Mutating a nanobody against a VapC family ribonuclease

The target is a PIN domain ribonuclease of the VapC toxin family, from the Terrabacteria group, and the sequence used here may be one domain of the protein. Its site consists mostly of helices and loops, with hydrophobic side chains lying among polar and charged ones.

Target sequence: MTGPPSDRHRCVRPDRPPHRDRTRRRSCPPPRITGEQVYAPAHLDHEVSRAIVRNKQRKNITERQAGQAITYLAQSGAQRIPLPSLLPRAWELRDNTHVGDALYMALAEEPGCPLVTTDTKVAGVPGIRCVVETLAKT

Starting nanobody (VHH) sequence: QVQLQESGGGLVQPGGSLRLSCAASGSVFFLMTIGWYRQPPGKQREWVATIDSDGGTRYADSVKGRFAISRDNAKNTVYLQMNDLKPEDTAVYYCNALVLGRESWGQGTQVTVSS

In silico complex, binder last:
Amino acid sequence: MTGPPSDRHRCVRPDRPPHRDRTRRRSCPPPRITGEQVYAPAHLDHEVSRAIVRNKQRKNITERQAGQAITYLAQSGAQRIPLPSLLPRAWELRDNTHVGDALYMALAEEPGCPLVTTDTKVAGVPGIRCVVETLAKT
Amino acid sequence: QVQLQESGGGLVQPGGSLRLSCAASGSVFFLMTIGWYRQPPGKQREWVATIDSDGGTRYADSVKGRFAISRDNAKNTVYLQMNDLKPEDTAVYYCNALVLGRESWGQGTQVTVSS
């Protein structure tokens, strides 16, 4: 029913803390004009690869497009975070959300790393501690 | 990496209709979540509608029942059908794409609803 987690829950971006820090942690003056370093739990690659294979099997995309999408995924700039460090916190959320989403929430608990998402229900997940930026609201 | 191009804006009388298009470049359209936002004169940009990669849609309360978002994966295009337009719908409309944690914006298209 839903697409891969990456299209509901964006990778976290530590260069855009919600409300902090122009005064304390000046990254050197806007070192990347966009200010974007994107992080994701490492299961991102598995989830997106499955979606690519499904779309090819359903003939929504051609073999060439599937190969291009795999290359795009492999070359994406998101820094992958190994899952073991995220599992204890994701486990605490297990009754309130799917483990795939919980891994994103666990990752986003790092200070300055908001979870940016198009899923408006995320901020209401019981037990959530991370800062959530919902793109569906300005 | 992902480039978005809006089209279809214009001048329309109240009660009229317009269809906006957002054409996306790139090989991963099928993974994208696409949203429409608008910026009315002198106001902050506000969310209008979103369509996710599997076709689920969501709308702001101010446009429910009047606007419909859709996607055509064969054409790498998302549409916003705007019916029963009102002067308060006047704004620059932007499309936005989210894929693999990256957000991209189009340059915007002007919609003017004048009585």

Every structure and every effect on binding described here is predicted by computer, and none is measured. Residues are numbered sequentially along each chain, not by an antibody scheme. Each candidate is made from the best design so far, called the reference, and compared with it. Mutations are always in the binder.

Is the candidate with aspartate 52 to phenylalanine better, worse or tied? It is predicted to be worse. Asp52, in CDR2, has no steady contact with the target in the reference, and with phenylalanine the binder cannot be placed reliably. No lost contact explains this, though a large aromatic ring may fit poorly where a small polar group sat.

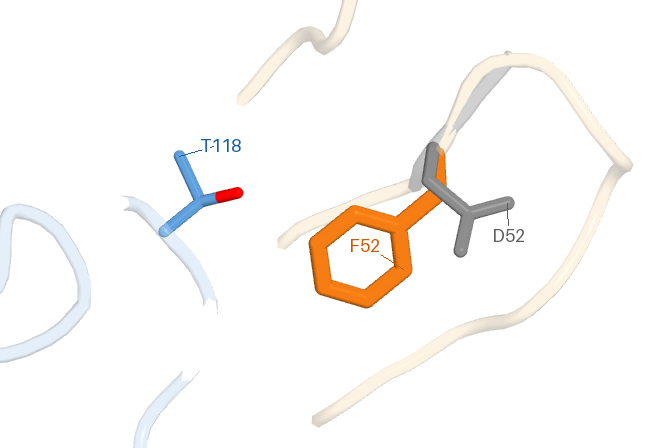
Aspartate 52 to phenylalanine is laid onto the reference pose, with the old side chain gray, the new one orange and target Thr118 blue. Dashes in these pictures mark polar contacts in a single prediction; some don't hold up in repeat predictions, and the text doesn't count them.

Does glycine 101 to leucine improve binding, or is it a liability? It is a predicted liability. Gly101, in CDR3, only grazes target Arg10, Cys11, Arg13 and Val38, and the leucine candidate has no dependable docked position. Glycine takes little room and allows unusual backbone angles, and the loop may need either property.

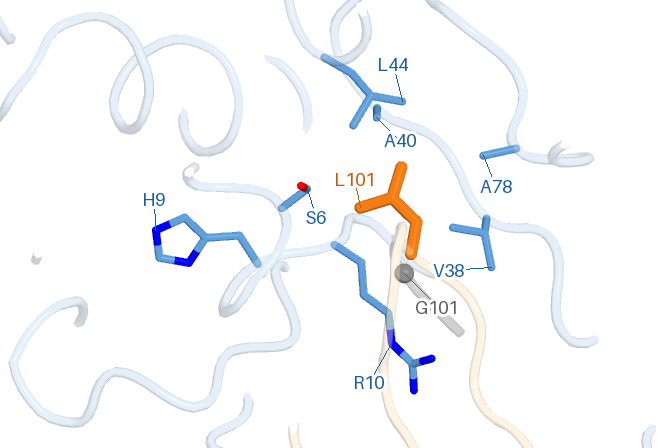
Glycine 101 to leucine is shown with target His9, Arg10, Val38 and Leu44.

Does glycine 101 to arginine help or hurt? It hurts predicted binding badly. The light contacts of glycine give way to an uncertain complex. Arginine would bring positive charge near target Arg10 and Arg13, but since neutral leucine also loses, repulsion probably adds to a problem of space or loop shape.

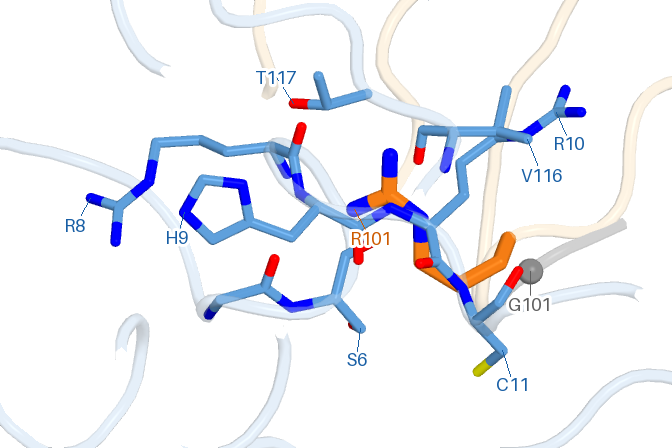
Glycine 101 to arginine is laid onto the reference pose beside target Arg8, His9, Arg10 and Cys11.

How does phenylalanine 30 to valine rate: better, worse or a tie? It is computed to be better, and this candidate becomes the reference. Phe30, in CDR1, rests against target Ile52, Asn55, Ile61 and Ala69, whereas Val30 meets Ile61 and Gln65, and the binder shifts its position.

Binder Leu31 gains contact with target Ala69, binder Tyr37 reaches target Ala136, and binder Ser53 forms a backbone hydrogen bond to target Asn55. In exchange, binder Val28 leaves target Ala69, and binder Thr33 and Tyr37 lose their hydrogen bonds to the target backbone at Asp7 and Leu135, respectively. The smaller hydrophobic side chain may let the whole nanobody settle more favorably.

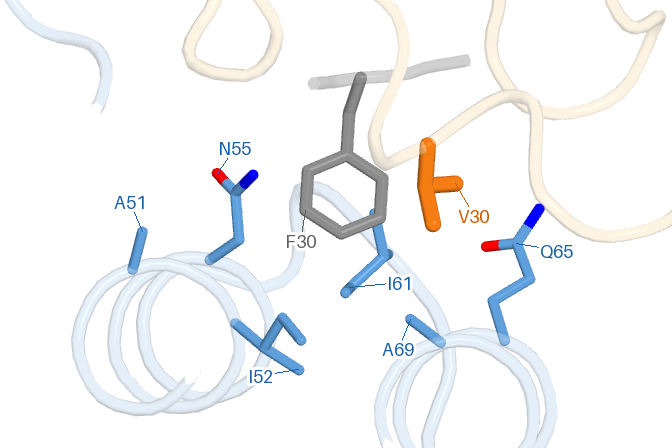
Phenylalanine 30 to valine is shown with target Ile52, Asn55, Ile61, Gln65 and Ala69.

Is valine 30 to arginine an improvement or a liability? It is a severe liability in the prediction. Val30 lies against target Ile61 and Gln65, while the arginine candidate finds no convincing placement. A long, charged side chain probably suits this partly hydrophobic spot poorly, and valine stays.

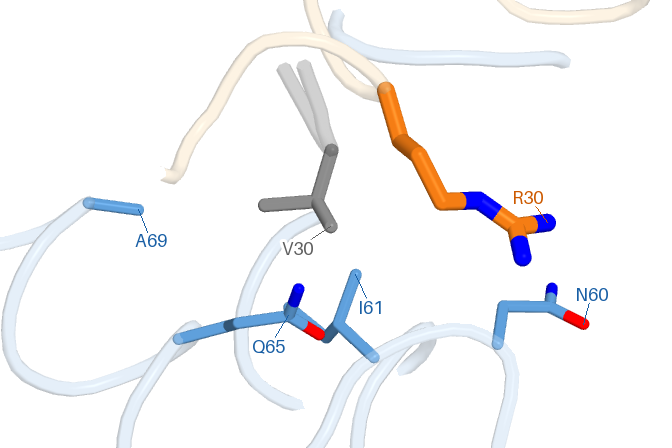
Valine 30 to arginine is shown with target Asn60, Ile61, Gln65 and Ala69.

Does leucine 100 to valine help or hurt? It is predicted to hurt. Either residue at this CDR3 position touches target Tyr72 and Leu73, so the losses appear elsewhere. Binder Val30 leaves target Gln65, and the backbone hydrogen bonds from binder Ser53 to target Asn55 and from binder Asn73 to target Gln65 disappear. Keeping a shorter side chain in contact may pull the rest of the interface out of register.

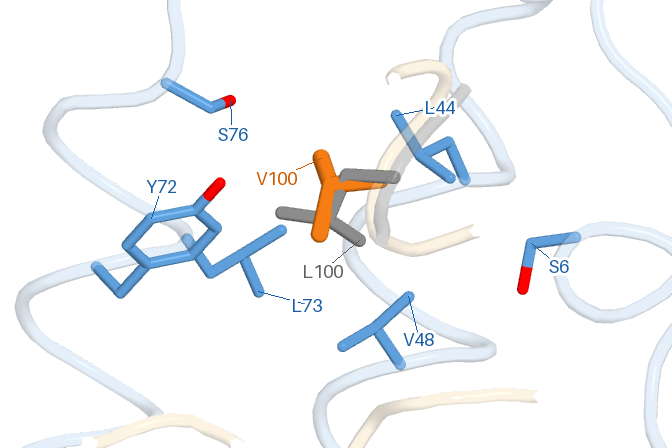
Leucine 100 to valine is shown with target Val48, Tyr72, Leu73 and Ser76.

Is a candidate combining valine 30 to tryptophan with glycine 101 to isoleucine better, worse or tied? It is modelled as far worse. In the reference, Val30 meets target Ile61 and Gln65, and Gly101 brushes target His9, Arg10 and Val38. With both enlarged, no trustworthy complex emerges. Crowding would fit the earlier results at both positions, but neither mutation can be blamed individually.

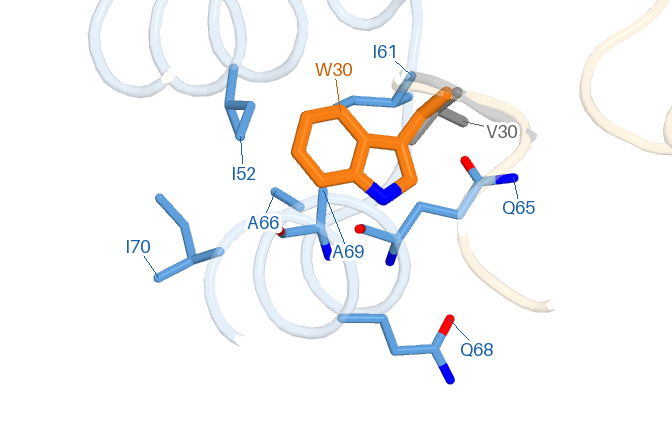
Valine 30 to tryptophan is laid onto the reference pose beside target Ile52, Ile61, Gln65 and Ala69.

Does leucine 31 to valine improve binding, or is it a liability? It is expected to be a major liability. Leu31, in CDR1, nestles against target Ile52, Ala69 and Tyr72, and with valine the binder's position is unresolved. Valine is also hydrophobic, but it is shorter and branches closer to the backbone, so it may be unable to span this patch.

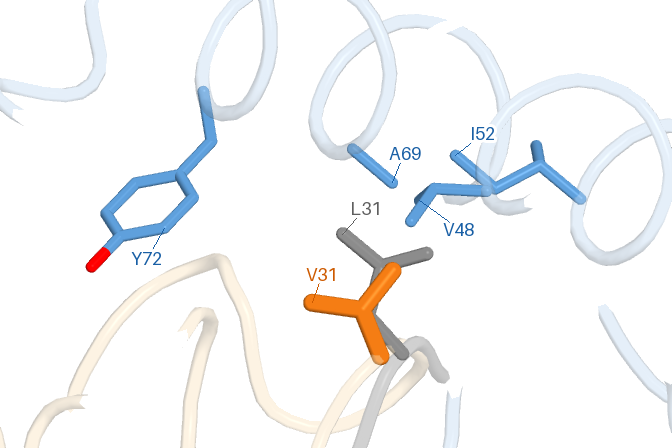
Leucine 31 to valine is shown with target Val48, Ile52, Ala69 and Tyr72.

Does leucine 100 to proline help or hurt? It hurts computed binding greatly. Leu100 contacts target Tyr72 and Leu73, whereas the proline candidate cannot be docked with confidence. Like valine, proline lacks the reach of leucine. It also restricts the backbone and removes an amide hydrogen, which may account for the larger loss.

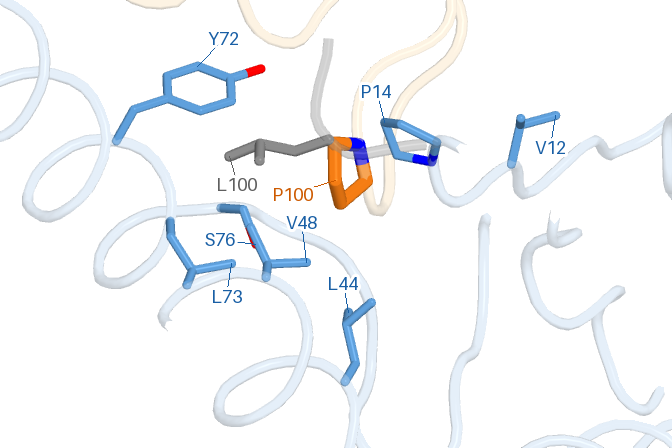
Leucine 100 to proline is shown with target Leu44, Val48, Tyr72 and Leu73.

Taken together, are threonine 33 to arginine and serine 53 to asparagine better, worse or a tie? The prediction is far worse. Thr33 in CDR1 and Ser53 in CDR2 both hydrogen bond to target Asp7, and Ser53 also makes its backbone bond to target Asn55. The candidate has no reliable bound arrangement. Although arginine could in principle pair with aspartate, larger side chains may disrupt this compact polar network. The separate effects of the mutations are unknown.

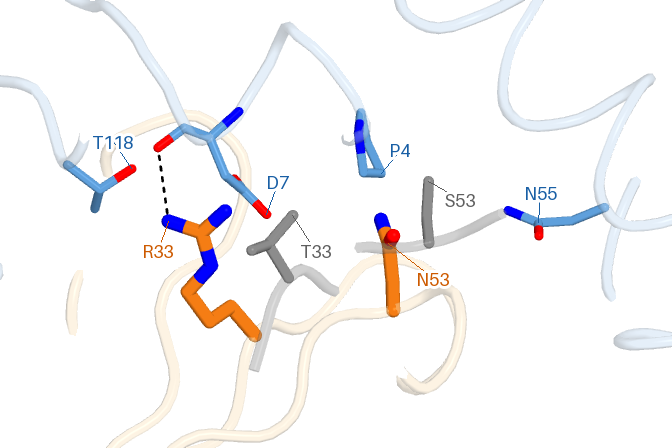
Threonine 33 to arginine and serine 53 to asparagine are shown with target Pro4, Asp7, Asn55 and Thr118.

Is arginine 102 to proline an improvement or a liability? It is a large predicted liability. Arg102, in CDR3, hydrogen bonds to the backbone of target Glu36 and leans on target Val38. With proline, the docking becomes uncertain. Proline cannot donate that bond and may also distort the loop.

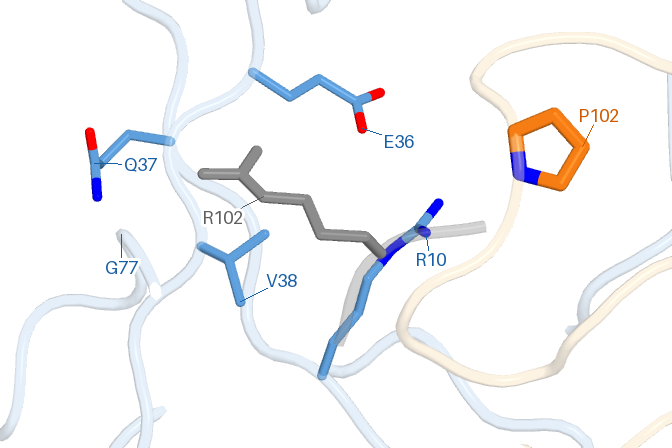
Arginine 102 to proline is laid onto the reference pose beside target Arg10, Glu36, Gln37 and Val38.

Does glutamate 103 to valine help or hurt? It helps predicted binding, and Val103 joins Val30 in the reference. Glu103, in CDR3, sits against target Leu135, while valine in this candidate only skims target Arg10. These contacts do not explain the gain, though removing a charge from beside a hydrophobic residue may contribute.

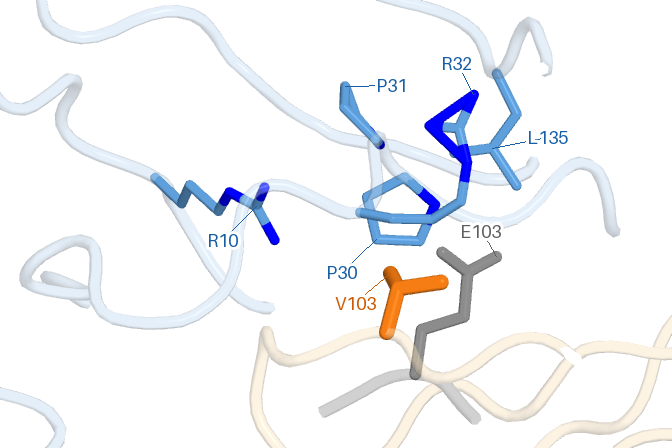
Glutamate 103 to valine is shown with target Arg10, Arg32 and Leu135.

Is the candidate with valine 99 to isoleucine better, worse or tied? It is computed to be roughly tied, so the reference stays. Both side chains at this CDR3 position lie against target Tyr72, and the extra carbon finds no new partner.

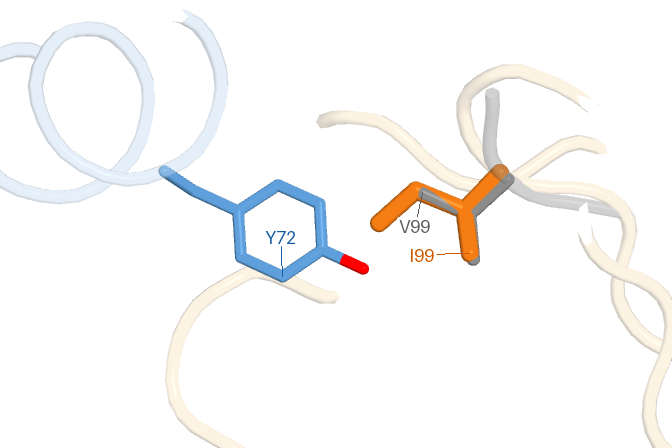
Valine 99 to isoleucine is shown with target Tyr72.

Does pairing serine 27 to alanine with valine 99 to isoleucine improve binding, or is it a liability? It improves predicted binding, and both mutations enter the reference. Ser27, in CDR1, has no consistent target contact in the preceding reference, but Ala27 meets target Tyr72, which position 99 continues to touch. Since isoleucine alone ties, the gain probably comes from setting a small nonpolar group against the ring, although alanine is not tested without isoleucine.

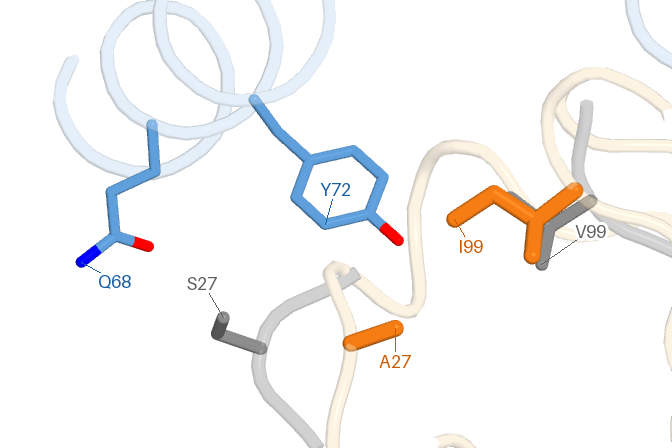
Serine 27 to alanine and valine 99 to isoleucine are shown with target Gln68 and Tyr72.

Does threonine 33 to leucine help or hurt? It hurts modelled binding severely. Thr33 makes only glancing contact with target Asp7 in this reference, while Leu33 presses against target Asp7, Arg8 and Thr118. Binder Val30 gains target Asn55, and binder Asp54 forms a salt bridge with target Arg54. However, target Gln65 loses both its contact with binder Val30 and its backbone hydrogen bond with binder Asn73. The new contacts apparently cannot repay those losses, or the likely cost of covering charged residues with a hydrophobic one.

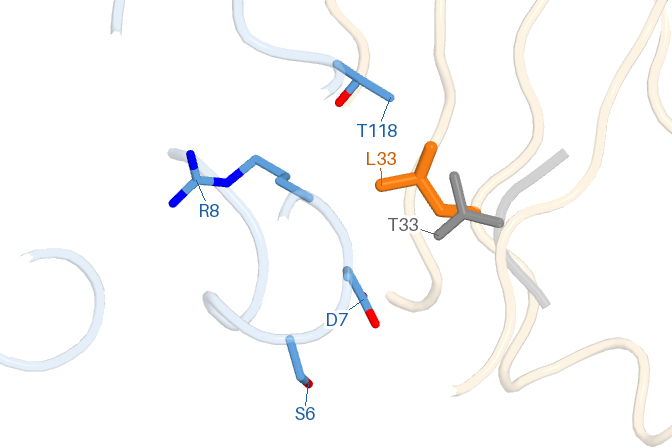
Threonine 33 to leucine is shown with target Ser6, Asp7, Arg8 and Thr118.

The best design overall carries serine 27 to alanine, phenylalanine 30 to valine, valine 99 to isoleucine and glutamate 103 to valine. It is predicted to bind far better than the starting nanobody, and its interface is modelled with confidence.

Final sequence: QVQLQESGGGLVQPGGSLRLSCAASGAVFVLMTIGWYRQPPGKQREWVATIDSDGGTRYADSVKGRFAISRDNAKNTVYLQMNDLKPEDTAVYYCNALILGRVSWGQGTQVTVSS

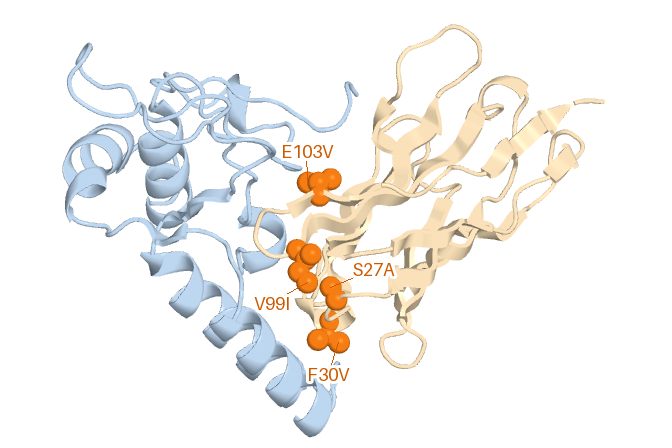
The final complex is shown with the target pale blue, the binder pale orange and the side chains that differ from the start as orange spheres.

Against this target, the predictions favor a hydrophobic cluster around target Tyr72, supplied by binder Ala27, Val28, Leu31, Ile99 and Leu100. Leucine is preferred to valine at both 31 and 100, with Leu31 extending to target Ile52 and Ala69, and Leu100 to target Val48 and Leu73. Binder position 30 instead favors compact valine against target Ile61 and Gln65. Another hydrophobic patch forms around target Leu135, which binder Tyr37, Val103 and Trp105 touch in the final model.

The favored design also keeps backbone-mediated hydrogen bonds from binder Ser53 to target Asn55, binder Arg58 to target Thr118, and binder Asn73 to target Asn60 and Gln65. Near target Asp7, the predictions favor retaining the binder's small polar Thr33, Asp52 and Ser53, even though Asp52 brings a like charge close and Ser53 is changed only in combination. They disfavor bulk at binder positions 33 and 52, arginine at 30, large replacements for Gly101, and proline at 100 or 102.